A helical surface crowded with lysine, arginine and glutamate offers a binder little exposed hydrophobic area and a mixed pattern of charges to complement. This was the problem posed by a site on tubulin-specific chaperone A from flowering plants (Mesangiospermae).

Target sequence: MATLRSLKIKTSTCKRIVKELHSYEKEVEREAAKTADMKDKGADPYDLKQQENVLAESRMMIPDCRKRLEAALEDLKGILAELLEESDEKEGPEIDEARNTIAEVEQVFETTQA

Starting minibinder, 65 residues: MSELEKLMEELWEDFEEDGGEDDPDGAYQVIVLAGRFYKRNKAYLDEEDKKAYEEFEKKMEKFIQ

The predicted pose of the binder on its target:
Amino acid sequence: MATLRSLKIKTSTCKRIVKELHSYEKEVEREAAKTADMKDKGADPYDLKQQENVLAESRMMIPDCRKRLEAALEDLKGILAELLEESDEKEGPEIDEARNTIAEVEQVFETTQA
Amino acid sequence: MSELEKLMEELWEDFEEDGGEDDPDGAYQVIVLAGRFYKRNKAYLDEEDKKAYEEFEKKMEKFIQ
């Protein structure tokens, strides 16, 4: 139970953090659009300042989430490598899912670092 | 269906498929994730979404106790 189950748990952790990251990206998109609309309509300076603070806070959620995802990714990579070294089995649904998840997370870092 | 309801449904389905009662840390992660989403998006949610979140939170609390 230990190694394949641990692999599944670490894979699931990464997948949930990816969902969380996407939710923050959508939040930033929404708050940026709201901020732009308020500027276009000449919103009260106090209200605009409050909205700009909301947007800035939303943007800060992304680097924090990426940090947690990076740590979870390293943990997943480590347990996958250990499992493959200790076993003759190089395939299986848990191993396939872990590899797919690693590829997805690495793609996320490549497209969002620019 | 609202973005909150979609998220909660996806989290539940993944949790159940992963053998949720055998993953108490995963259950905690699900509650925290849904709660962060609710808190951060509260201004854009209606009373129906609020009730759905409250029911989801109660549902998930059984798996961390």

All structures and outcomes came from computation, with no experimental measurement. Each trial mutated the best design so far, called the reference, which was at first the starting design.

## Trial 1: L33R/D46S

After L33R/D46S, the binder was predicted to hold the target more loosely than the reference. L33, in helix 2, had rested against target R16 and E20, whereas arginine only grazed target S23 and Y24 in a different pose. Repulsion from R16 was a plausible cause, although D46S, a loop mutation with no lasting contact before or after, was not tested separately.

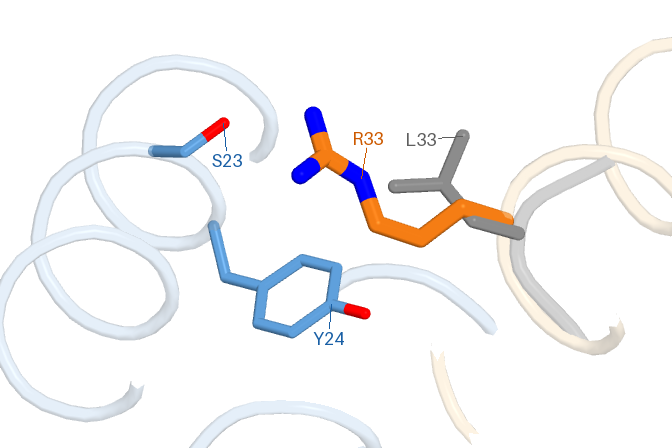
L33R near target S23 and Y24, with the old binder overlaid on the new pose (old side chain gray, new orange, target residues blue). Only one of the repeated predictions is pictured each time, with dashes for its possible hydrogen bonds; the discussion ignores those that don't recur across predictions.

## Trial 2: D22T/Q29L

The binder with D22T/Q29L was a far weaker predicted hit. Q29, in helix 2, had hydrogen-bonded to target R16 and the T13 backbone; leucine, unable to do so, lay against R16 and E20. Loop residue 22 lost its faint contact with target R5. The pose shifted, breaking the salt bridges from binder E10 to target K19 and from D18 to target K8.

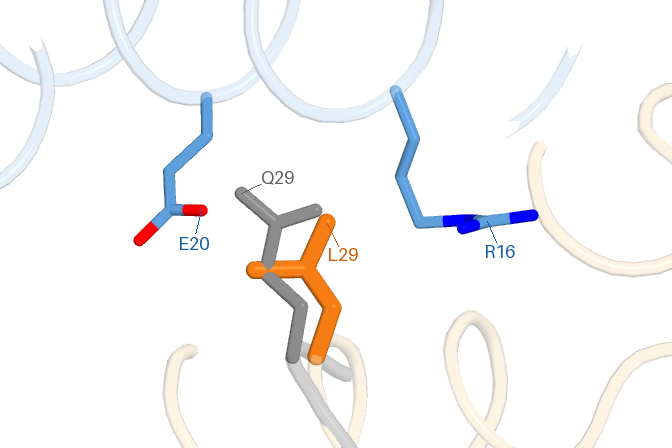
Q29L beside target R16 and E20, with the old binder overlaid on the new pose.

## Trial 3: R40F

Adding R40F was expected to weaken binding greatly. R40, in helix 2, had lain against target Y24, E27 and M61 and paired with the charge of E27. With phenylalanine, the binder could not be placed reliably, suggesting that a hydrophobic ring was no substitute for a long, charged side chain.

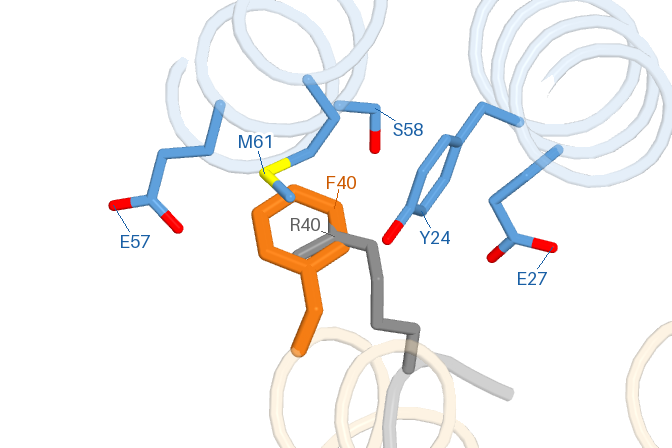
R40F among target Y24, E27, E57, S58 and M61.

## Trial 4: E3D/N41E

After E3D/N41E, the modelled hold was far looser. E3, in helix 1, had formed a salt bridge with target K26, and N41, in helix 2, a hydrogen bond with target R30. Both replacements looked compatible with those positive partners, so the contacts did not readily explain why no dependable pose emerged.

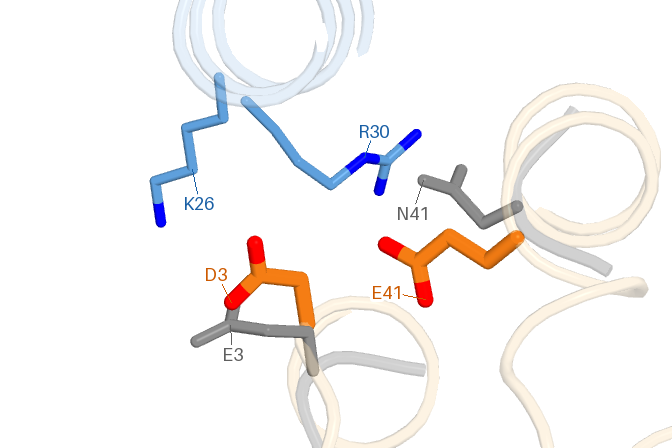
E3D/N41E near target K26 and R30, with the variant overlaid on the earlier pose.

## Trial 5: D14Q

The D14Q variant was a much weaker computed hit. The mutation removed the charge that had paired this helix 1 position with target K19, and the binding mode became uncertain. That salt bridge probably helped to anchor the helix.

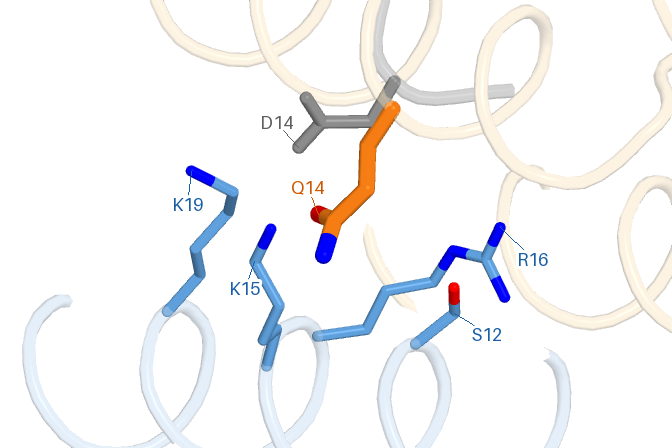
D14Q near target S12, K15, R16 and K19, with the variant overlaid on the earlier pose.

## Trial 6: Q29Y/Y44H

Introducing Q29Y/Y44H was predicted to make binding far weaker. At opposite ends of helix 2, Q29 had engaged target T13 and R16, while Y44 had leaned on target R30 and hydrogen-bonded to E31. No reliable complex resulted; added bulk at 29 or shorter reach at 44 could have been responsible.

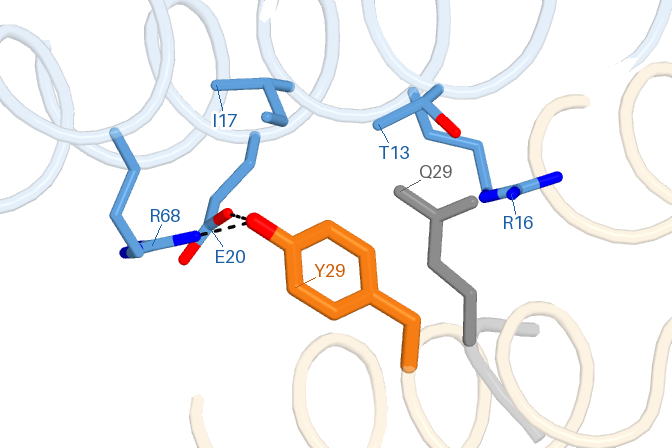
Q29Y among target T13, R16, I17, E20 and R68.

## Trial 7: D23E/N41Q

After D23E/N41Q, the computed grip was much looser. Loop residue D23 had sat against target I9, and N41 had bonded to target R30. Each mutation added just a methylene group, yet the pose became doubtful, suggesting that length mattered at one or both positions.

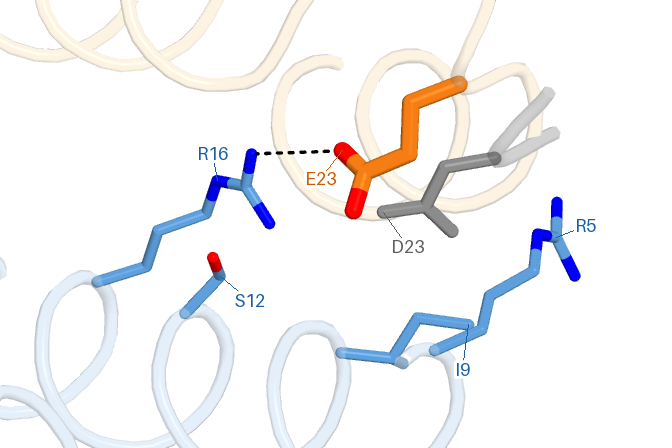
D23E near target R5, I9, S12 and R16.

## Trial 8: R36K/Y44E

The binder with R36K/Y44E was a far weaker modelled hit. R36, in helix 2, had paired with target E20 despite lying near target R68. Lysine kept the charge but lacked the guanidinium group, while Y44E exchanged a ring for an acid that target E31 might repel. Without a trustworthy pose, both explanations remained tentative.

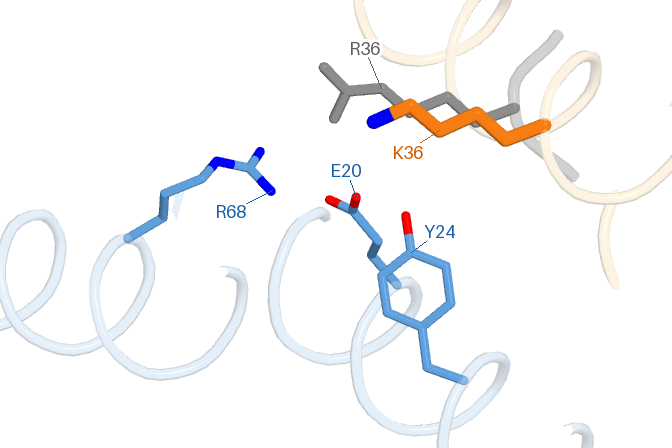
R36K near target E20, Y24 and R68.

## Trial 9: D14W/V30Q

Adding D14W/V30Q was expected to weaken binding severely. Tryptophan removed the acid facing target K19, and glutamine put a longer, polar group where V30 of helix 2 had met target R16. The binder found no convincing placement, consistent with D14Q, though V30Q may also have contributed.

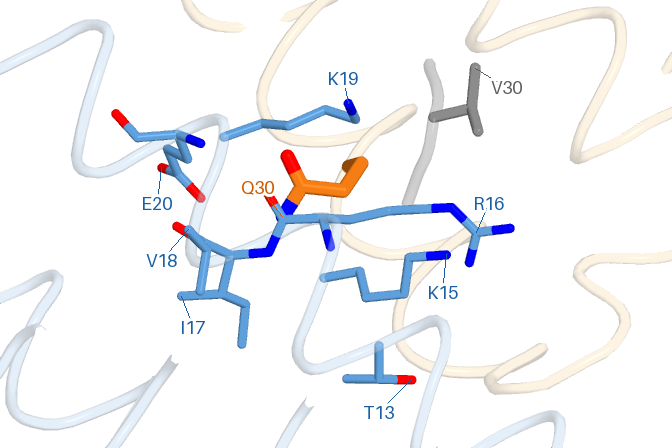
V30Q near target T13, R16, K19 and E20, with the variant overlaid on the earlier pose.

## Trial 10: E17K/E57K

After E17K/E57K, the binder was predicted to hold the target more tightly, and it became the reference. Neither binder position, 17 in helix 1 or 57 in helix 3, made a persistent target contact before or after. Elsewhere, binder D18 gained a salt bridge with target K15 and stopped resting on K8, while Q29 released target T13. Reducing the binder's net negative charge may have helped indirectly.

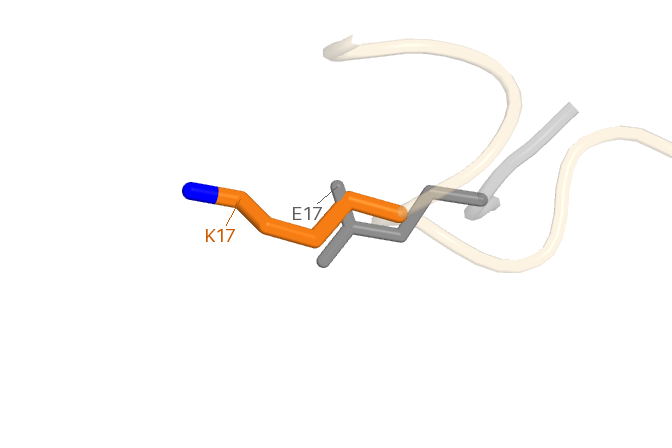
E17K, with no target residue close enough to be drawn.

## Trial 11: D23E/Y44L

The D23E/Y44L variant was a far weaker predicted hit than the new reference. Leucine could not reproduce the hydrogen bond from Y44 to target E31, and glutamate again lengthened the side chain beside target I9. Either change might have accounted for the poorly defined complex.

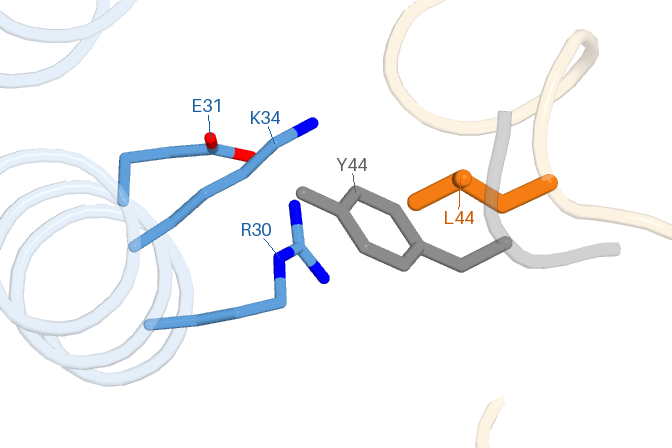
Y44L near target R30, E31 and K34, with the variant overlaid on the earlier pose.

## Trial 12: L11F

Introducing L11F was computed to make binding much weaker. L11, in helix 1, had only brushed target R16 and K19, whereas phenylalanine pressed against both. The contacts did not explain the loss, but it showed that fuller contact need not improve a design.

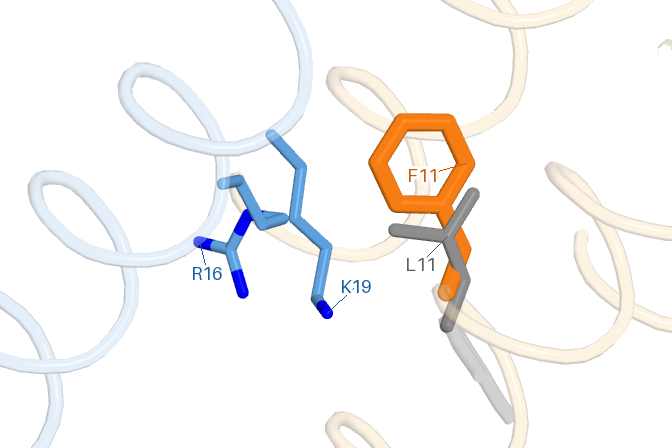
L11F beside target R16 and K19.

## Trial 13: L33Y/R40T

After L33Y/R40T, the modelled hold was looser. Y33 touched target E20 but no longer R16. T40 still met target E27 but gave up the salt bridge and the contact with M61. Binder D18 also lost its pairing with target K15, and new contacts along helix 1 apparently did not compensate.

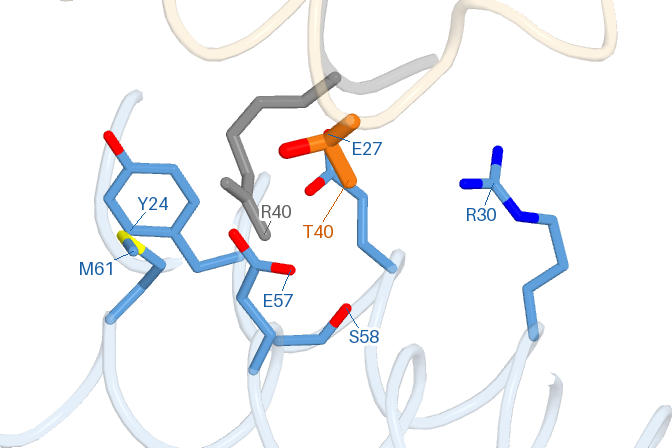
R40T near target Y24, E27, R30 and M61.

## Trial 14: V30A

The binder with V30A was a stronger predicted hit and became the reference. Alanine, like valine in the preceding reference, only skimmed target R16. Elsewhere, binder E3 regained its salt bridge with target K26, L11 settled against R16, and D14 against K15. The salt bridge from binder E10 and hydrogen bonds from D18 and Q29 were lost. The smaller side chain may have let helix 1 seat more favorably.

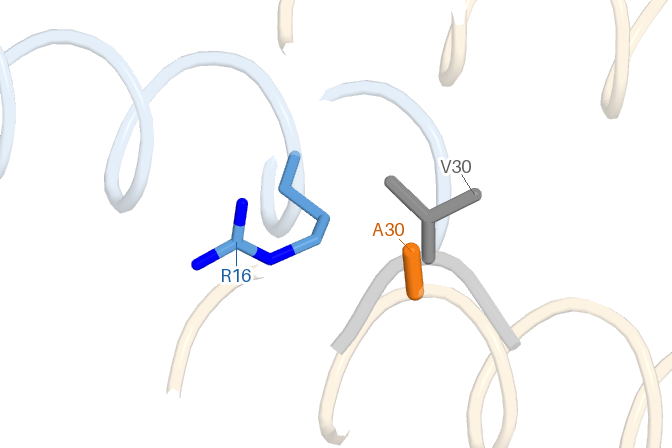
V30A beside target R16.

## Trial 15: Y44K

Adding Y44K was expected to weaken binding sharply. The tyrosine's contacts with target R30 and E31 gave way to a positive charge near target K34. The pose shifted, and binder E3, E10 and L11 lost contacts. Repulsion may have contributed, but loss of the phenol group was common to every variant tried at 44.

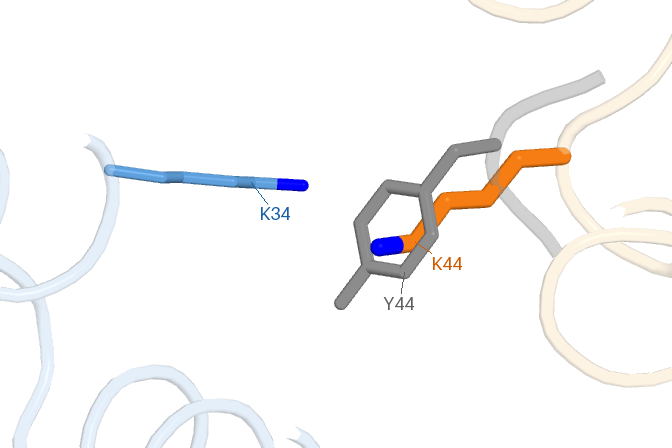
Y44K near target K34, with the old binder overlaid on the new pose.

## Trial 16: E10D

After E10D, the binder was predicted to hold on about as tightly as the reference, which was retained. Both acids lay against target K19 without a salt bridge, so side-chain length probably mattered little here.

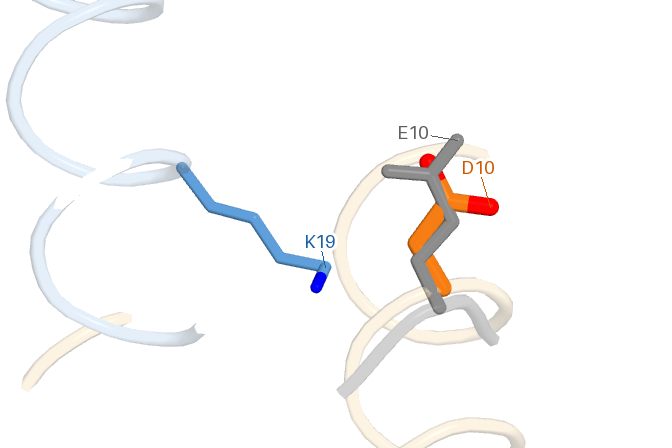
E10D beside target K19.

## What the predictions favored

The best design carried E17K/V30A/E57K and was predicted to bind far better than the start, with a confidently modelled interface.

Final sequence: MSELEKLMEELWEDFEKDGGEDDPDGAYQAIVLAGRFYKRNKAYLDEEDKKAYEEFKKKMEKFIQ

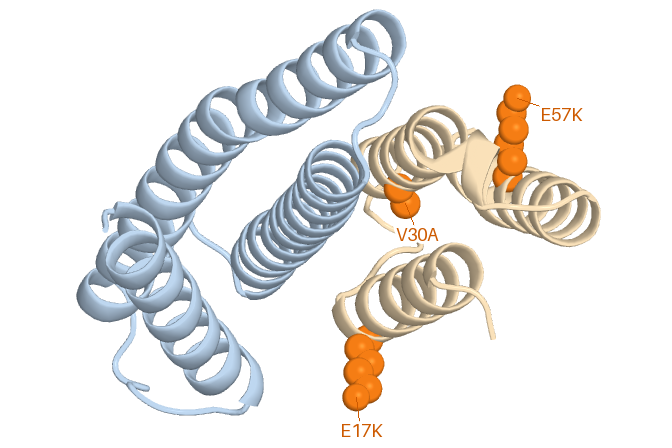
The final complex, with the target pale blue, the binder pale orange and the side chains changed by E17K/V30A/E57K as orange spheres.

The predictions favored acids on helix 1 opposite the target's lysines: E3 with K26, D14 with K15 and K19, and D18 with K15. In the binder's loop, D22 and D23 met target R5 and I9. Binder L7 lay against target K19, while L11, Q29 and L33 gathered around target R16. Along helix 2, arginines at 36 and 40 matched target E20 and E27, N41 hydrogen-bonded to target R30, and Y44 supplied both packing against R30 and a hydrogen bond to E31.

Single mutations argued most directly against neutralizing D14, placing phenylalanine at 11 or 40, or placing lysine at 44. Paired mutations advised caution even with conservative changes at the interface. The favored course was to preserve these contacting side chains, keep position 30 small, and carry lysines together at the noncontacting binder positions 17 and 57.